# Fitting a minibinder to HmuY, side chain by side chain

The site considered here on HmuY, a protein from Gemmatimonadaceae, poses a mixed chemical problem. Its loops, strands and short helices present charged arginines, polar asparagines, aromatic rings and small nonpolar groups. A binder has to cover this surface while compensating for the water it strips from polar atoms.

Target sequence: MSTSAIFPRAWRPIGRLLAVATTAVAVTACSTSDVTAPPAPSAGAFTVDATTQWVYVSLADSAVVTPTPSSGQSSAWDIAFNATNVMLNGGQAGPGGVMGFCVCQNASRNPTNAEWLAMTPAGEKADFDSLTRTPSGATFVTDQLTPAIGGFYRGSGTTATANPDSVYFVRYADSTGFAKVRVTALTTPSATTPGQVTIEYALAGNADAAFGTTRTAQIDVSTGAKNFDLNSGQVSTSATDWELRFDGYTVRVNGGASGPSKSAAAKITDATFAAATPASTVANAYRADVYAGIFNTARYYRYNLAGDNRISPSFDVYLIRRGTRTYKLQIINYYNSTGSSRYITFRYAQLAE

The starting design is a helical minibinder of 92 residues: SEEEKMEEMYEDFKKFIKKFQKINKKTNNIEDIEAEFYKLLAEFGKKHPKMAILVNAKFQEYDNTLDGLATFADLSDEKIEDLFLKLYPKIQ

Predicted complex (target, then binder):
């Protein structure tokens, strides 16, 4: 009996015939919960399509821009959106010097779910309108690299050591599998680099129940940053075929903020390197490197307040500062007029101060 | 039999998804929901390690954790079966 016998009428909880399974099951979009039509946008609102890629905005020009040659090397943008993620052009994310502060006038009140759900773009506009100057004591922050891997070393500088009990799964650049990886030794660490880094790692495909043979590699970071290709076991000069970049004491993955590929990492929590299997427990989902700032420590949204998997804005007012210009900004919607997610609507204005 | 093994795995798979959906319906803290997803996946993986690895790989296809959690939370019974049938041949 082939796969078709699994599903016909006899397996009523299953309920489907699969004799020829031609229908794709995967859903790659955001939540598809039924939505009521969102309120009409407020006058002066700005909507960006953040559904598939980062959308970069110049607040001074009231325009979407295309950063050249890259977002990290362009001063043309101030704030960027991708789904729920928000990034400012400052700190490590780019040269714009942009910094952020959350007034957080709603979040600081600890609203109940019902109070959050009752908020509307019109009802929450007063907090935005009444804000005319930067609050006393406001502390602005910049976006900083938050690497997916933070635990390969203990310390930094000449006293740095390996952290061999900290084991990560690292997804391959092409996402066809992953490795378990740890650092077991540093040789001659300096003020700026870990010196020669010794790693142990073993490879698996996505369906493997066990990792392959443990491998060892030595990577000389003292001579500059090195990209390491786990599958080849070699330092790589390819833009795409590497998983780990050792750059000073920062370890980057080839994905997210640090590269064009699909590498990501997740820390193992329930096993030593030797005992770890592909089924070992991880602390979090796989993460790539990101630039994180005020919108990461003070989220502009609440999730699932009504058990319906929807995103609800907090309507908190943020201050976005670049040089002598300070903008107030309030995200008022995550959905467009037909109920599709990842269409970020916000109002903003420059403070007269 | 192989059929009995697959049916047992499917029932356990569906139970794992349904348990997650129940917790997700009662919780609106993203970090807690993510932690519960991985706790339930690990429990399922003790008995079905290859399928658990494939489920994790499927979840990791989402660039945003929230999108992955919402996708699994919204699976209908039909979609749970469809997902299982898509993944099961890959563990053979």

All structures here are computer models, and every effect on binding is predicted from them rather than measured. Each variant is built on the current lead, initially the starting design. Mutations are always in the binder, and the partners a binder residue touches are always in the target.

## 1. Asp74Ser + Asp82Lys

Asp74, in helix 4, hydrogen-bonds to target Asn309, while Asp82, in helix 5, forms a salt bridge with Arg16. When it comes to this pair, predicted binding gets better, and it becomes the current lead.

Ser74 only grazes Asn309, and Lys82 has no stable partner. The binder shifts, however, bringing its Leu41 and Asn56 against target Val282. That repositioning may explain the gain, though neither mutation can be credited alone.

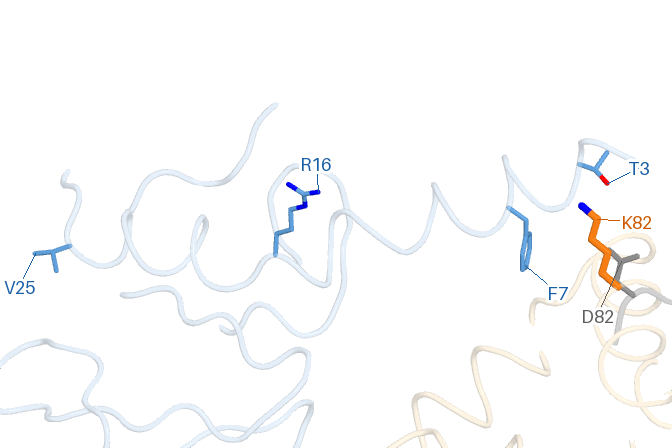
Asp82Lys, with the old side chain gray, the new one orange, and target residues including Phe7 and Arg16 blue. Throughout, dashed lines are the polar contacts of just the one model drawn; the text counts only contacts that most of the models share.

## 2. Pro49Phe + Ile53Arg + Ala57Tyr

In helix 3, Pro49 skims target Ala279, Ala57 touches Asn206, and Ile53 nestles among Phe178, Asn206, Pro278 and Ala279. The computed effect is unfavorable for binding, so the lead stands.

In a shifted pose, Phe49 covers Pro278 and Ala279, which Arg53 no longer reaches. Arg53 and Tyr57 both hydrogen-bond to Asn206. These bonds may not repay the cost of putting a charge in a largely nonpolar patch.

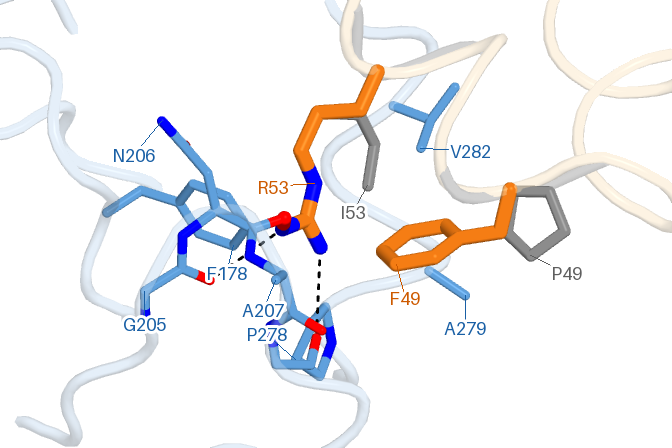
Ile53Arg and Pro49Phe near target Phe178, Asn206 and Pro278, with the old binder laid onto the new pose.

## 3. Asn56Phe

Asn56, in helix 3, rests against target Val282. The prediction for Asn56Phe comes out better, and the mutation is carried forward.

The ring spans Thr281, Val282 and Tyr286, and as the pose adjusts, binder Asp63 trades a salt bridge with Lys262 for one with Arg342. Phenylalanine probably buries this patch more effectively than a small amide can.

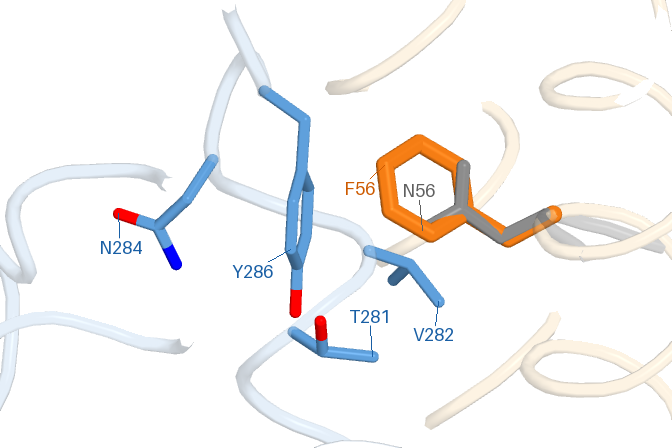
Asn56Phe beside target Thr281, Val282 and Tyr286, with the old binder laid onto the new pose.

## 4. Leu54Arg + Phe56Tyr + Lys82Ser

Leu54, in helix 3, contacts target Asn206 and Ala207. Phe56 covers the Val282 patch, and Lys82 now touches Val20. Relative to the current lead, this variant is predicted to bind worse and is set aside.

Arg54 hardly reaches Ala207, and Ser82 has no lasting contact. Tyr56 gains a hydrogen bond to the Asn284 backbone but leaves Thr281. Reduced nonpolar packing is a plausible cause, though the three mutations cannot be separated.

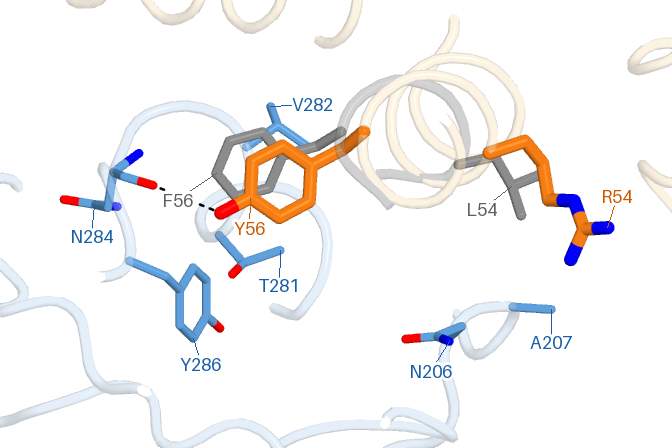
Phe56Tyr and Leu54Arg with target Ala207, Val282, Asn284 and Tyr286.

## 5. Glu34Asp

Glu34, in helix 2, forms a salt bridge with target Arg287. The Glu34Asp variant is expected to lose a great deal of affinity, so glutamate stays.

Asp34 finds no consistent partner, and the pose moves. Aspartate has the same charge but is one methylene shorter, which apparently leaves the arginine out of reach.

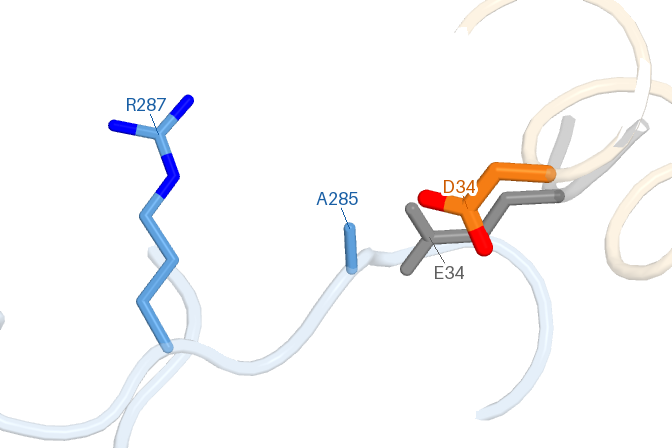
Glu34Asp with target Ala285 and Arg287.

## 6. Leu66Lys

Leu66, in helix 4, lies against target Tyr301 and Tyr303. With Leu66Lys, modelled binding gets far worse, and the lead is unchanged.

Lys66 keeps both tyrosines, adds Thr84 and Ile311, and hydrogen-bonds to Tyr301, so the contacts alone do not explain the loss. A likely cost is removing water from a charged amine with no acidic partner.

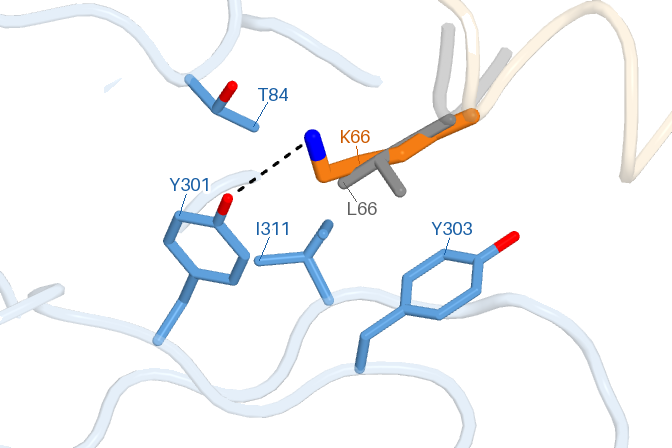
Leu66Lys among target Thr84, Tyr301, Tyr303 and Ile311.

## 7. Tyr10Thr + Leu54Val + Asn64Gln

Tyr10, in helix 1, touches target Ile6, and Leu54 meets Asn206 and Ala207. Asn64, in the loop after helix 3, hydrogen-bonds to Thr84. The predicted effect is favorable for binding, and all three join the lead.

Thr10 lets go of the target, and Val54 retains only Ala207. Gln64 touches Ala83 and hydrogen-bonds to Asn85 and to both the backbone and side chain of Thr84. Its longer reach may drive the gain, but no variant isolates it.

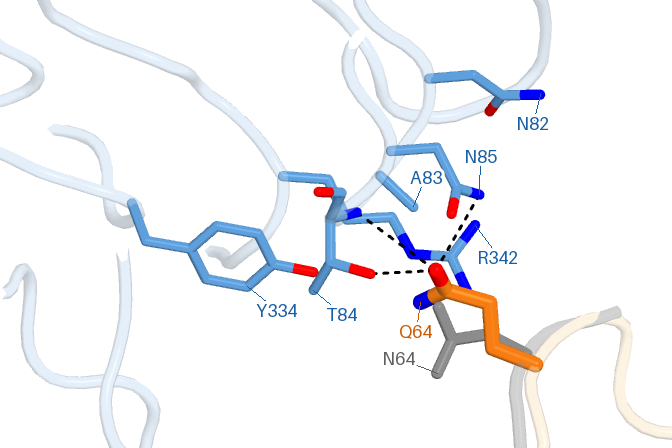
Asn64Gln with target Ala83, Thr84 and Asn85.

## 8. Asp63Glu + Leu66Gln

Loop residue Asp63 pairs with target Arg342, while Leu66 leans on Tyr303 and bonds to it through its own backbone. The computed verdict is worse, and neither mutation is kept.

Glu63 loses the salt bridge. Gln66 stays against Tyr303 and hydrogen-bonds to Thr84, while binder Gln64 loses its bonds to that threonine. Both the broken ion pair and the added polarity at position 66 could contribute.

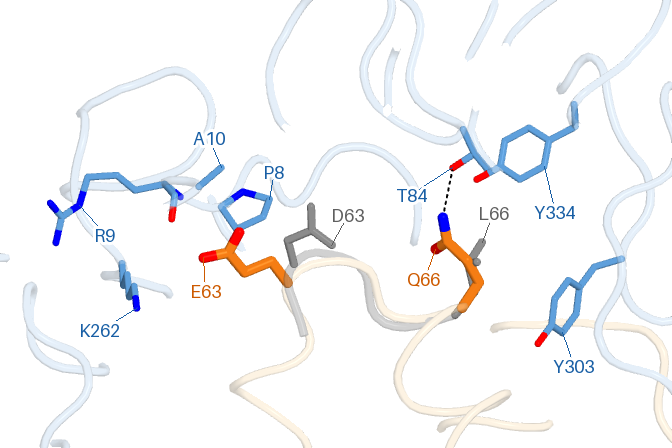
Leu66Gln and Asp63Glu with target Thr84, Lys262 and Tyr303.

## 9. Ile33Leu

Ile33, in helix 2, sits against target Tyr303 and Asn304. Relative to the current lead, Ile33Leu is predicted to bind about the same, so isoleucine remains.

Leu33 only brushes those residues and Asn309. The position seems to tolerate a looser fit from a similar aliphatic side chain.

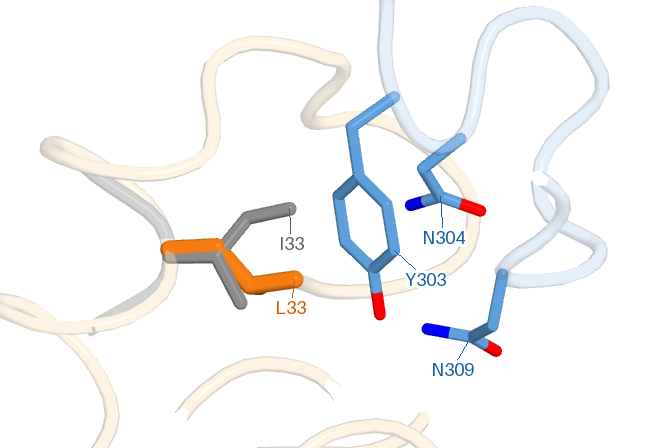
Ile33Leu with target Tyr303, Asn304 and Asn309.

## 10. Ile33His

The same isoleucine, against target Tyr303 and Asn304, now becomes histidine. This variant is expected to lose affinity and is dropped.

His33 hydrogen-bonds to Tyr303 but leaves Asn304, and the backbone of binder Leu66 loses its bond to Tyr303. The polar ring may compete with an existing interaction, while costing more to bury than isoleucine or leucine.

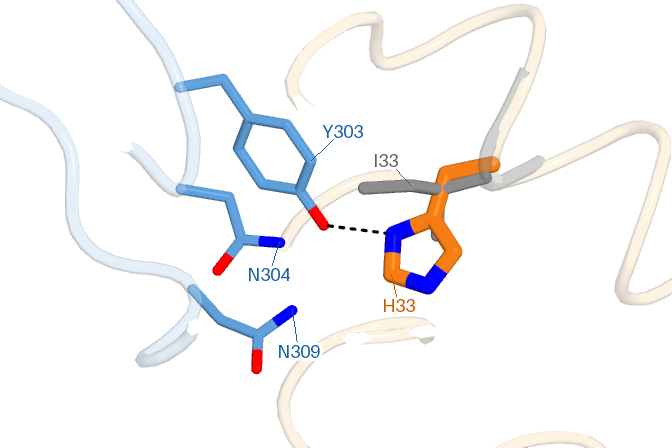
Ile33His with target Tyr303, Asn304 and Asn309.

## 11. Gln60Glu

Gln60, in helix 3, lies alongside target Arg171. When it comes to Gln60Glu, predicted binding gets much worse, and the lead holds.

An acid beside an arginine looks attractive on paper, yet the modelling yields no reliable placement for this binder. There are therefore no contacts from which to explain the result.

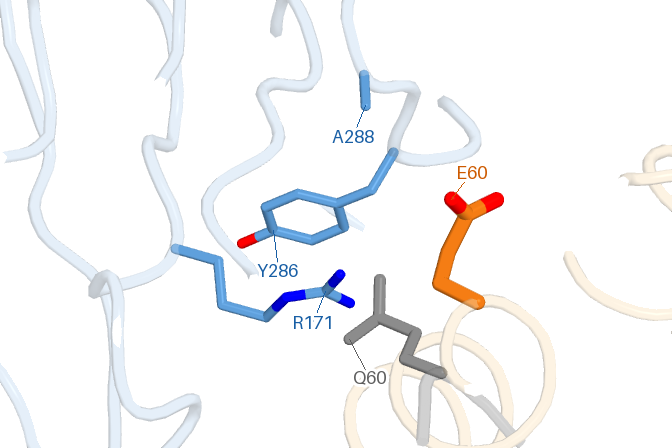
Gln60Glu with target Arg171, Tyr286 and Ala288.

## 12. Phe56Thr + Gln60Trp

Phe56 covers target Thr281, Val282 and Tyr286, and Gln60 meets Arg171. The modelled effect is strongly unfavorable for binding, so both original residues stay.

Trp60 contacts Arg171 and Tyr286, but Thr56 makes only glancing contact with Val282. Uncovering that patch is a likely cause, consistent with variant 3, although the bulky tryptophan may share responsibility.

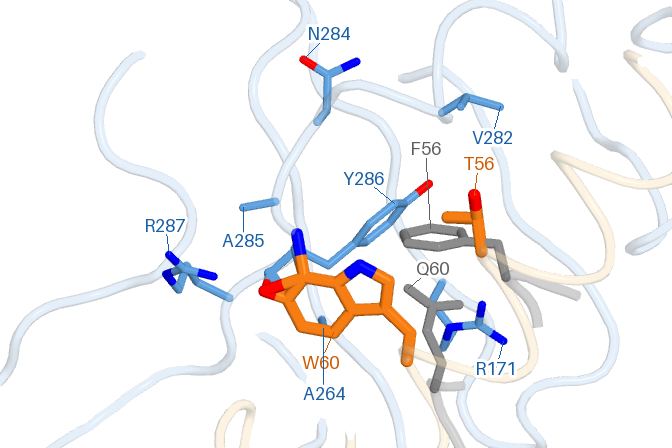
Gln60Trp and Phe56Thr with target Arg171, Val282 and Tyr286.

## 13. Asn28His

Asn28, in the loop before helix 2, hydrogen-bonds to target Asn113. For Asn28His, the prediction shows essentially no difference, and the lead keeps asparagine.

His28 bonds to the Asn304 backbone instead and touches Leu305. One polar interaction appears to replace another of similar value.

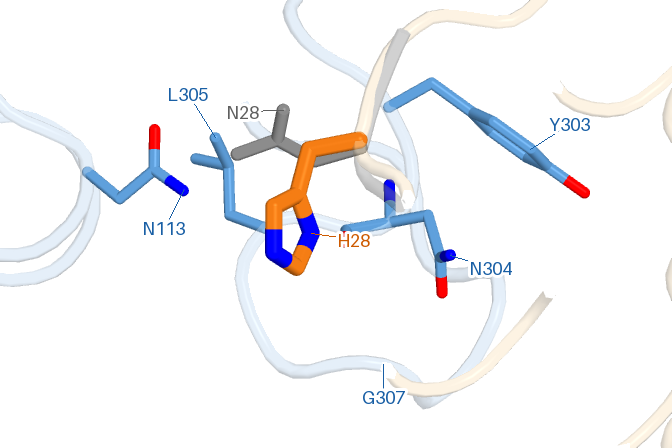
Asn28His with target Asn113, Asn304 and Leu305.

## 14. Tyr38Ile + Ala73Thr

Tyr38, in helix 2, stretches across target Ala283, Asn284 and Ala285, while Ala73, in helix 4, just reaches Asn309. Relative to the current lead, the pair is predicted to bind far worse and is not retained.

Thr73 gains a hydrogen bond to Asn309, but Ile38 misses Asn284. The pose shifts, and binder Gln64 and Leu66 lose hydrogen bonding to the Thr84 backbone and Tyr303, respectively. The broad ring of Tyr38 may help seat the binder, though Thr73 could also displace it.

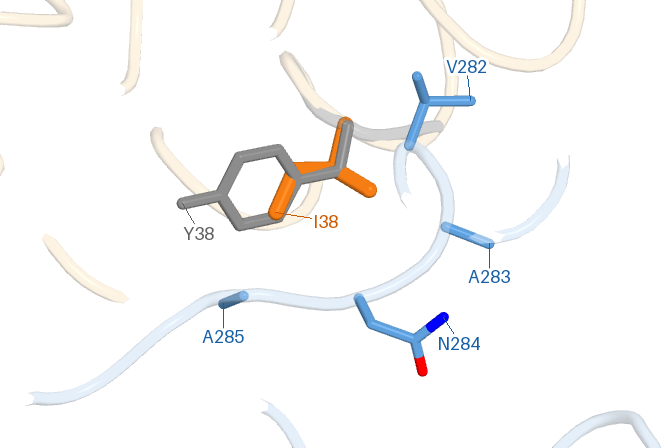
Tyr38Ile with target Ala283, Asn284 and Ala285.

## 15. Glu31Arg + Phe56Ile + Asp67Tyr

Glu31, in helix 2, and Asp67, in helix 4, form salt bridges with target Arg299 and Arg342, respectively. Phe56 occupies the Val282 patch. This variant is expected to lose affinity heavily, leaving the lead in place.

No trustworthy bound arrangement emerges, so any explanation is tentative. The mutations remove two acidic partners and an aromatic ring, and would put a positive charge near Arg299.

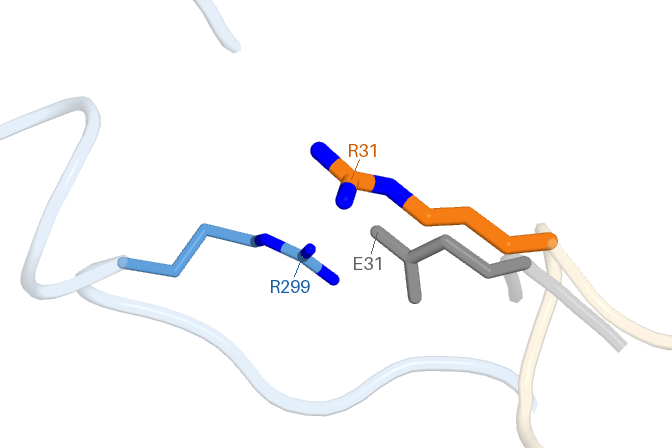
Glu31Arg near target Arg299, with the variant laid onto the earlier design's pose.

## 16. Glu34Gly + Asp63Glu

Glu34 pairs with target Arg287, and Asp63 with Arg342. With these two mutations, computed binding gets far worse, and neither is adopted.

Both salt bridges disappear as the pose moves, and Glu63 merely skims Asn82. Together with variants 5 and 8, this suggests that each acid needs a particular length. Glycine may also destabilize helix 2.

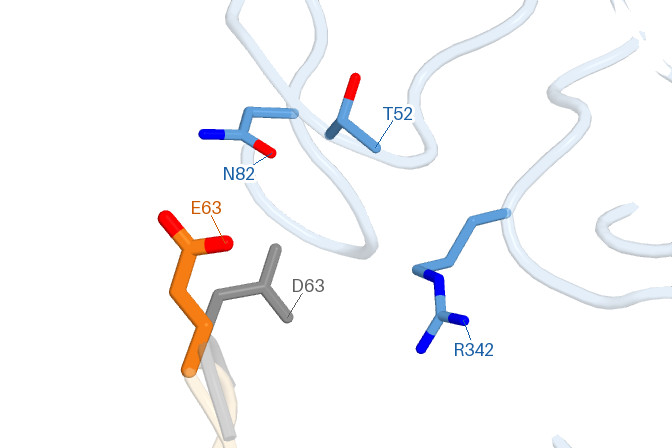
Asp63Glu with target Thr52, Asn82 and Arg342.

## The final design

The best design is variant 7, which carries Tyr10Thr + Leu54Val + Asn56Phe + Asn64Gln + Asp74Ser + Asp82Lys. It is predicted to bind far better than the start, with a confidently modelled interface.

Final sequence: SEEEKMEEMTEDFKKFIKKFQKINKKTNNIEDIEAEFYKLLAEFGKKHPKMAIVVFAKFQEYDQTLDGLATFASLSDEKIEKLFLKLYPKIQ

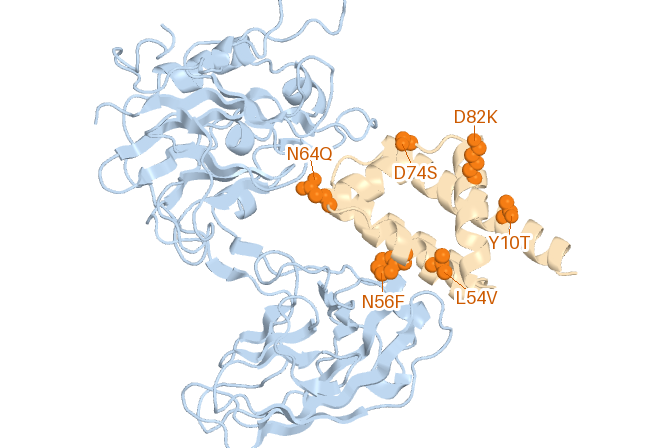
The final complex, with the target pale blue, the binder pale orange, and side chains that differ from the start as orange spheres.

## What this target wants from a binder

The predictions favor nonpolar packing at several binder positions. The clearest cases are phenylalanine at 56, over target Thr281, Val282 and Tyr286, and leucine at 66 with an aliphatic residue at 33, both against target Tyr303. Binder Ile53 and Tyr38 also look worth keeping, though that evidence comes from combined mutations.

They also favor acids sized to reach the target's arginines. Binder Glu34 with Arg287 is the best supported, while the pairings of Glu31 with Arg299, and of Asp63 and Asp67 with Arg342, are tested only in combination. Neutral glutamine suits position 60 and probably 64, and position 28 accepts asparagine or histidine.

The models argue against shortening Glu34, lengthening Asp63, or placing lysine at 66, glutamate at 60 or histidine at 33. On this surface, an added hydrogen bond is seldom predicted to help when it costs an existing salt bridge or a well-fitted nonpolar side chain.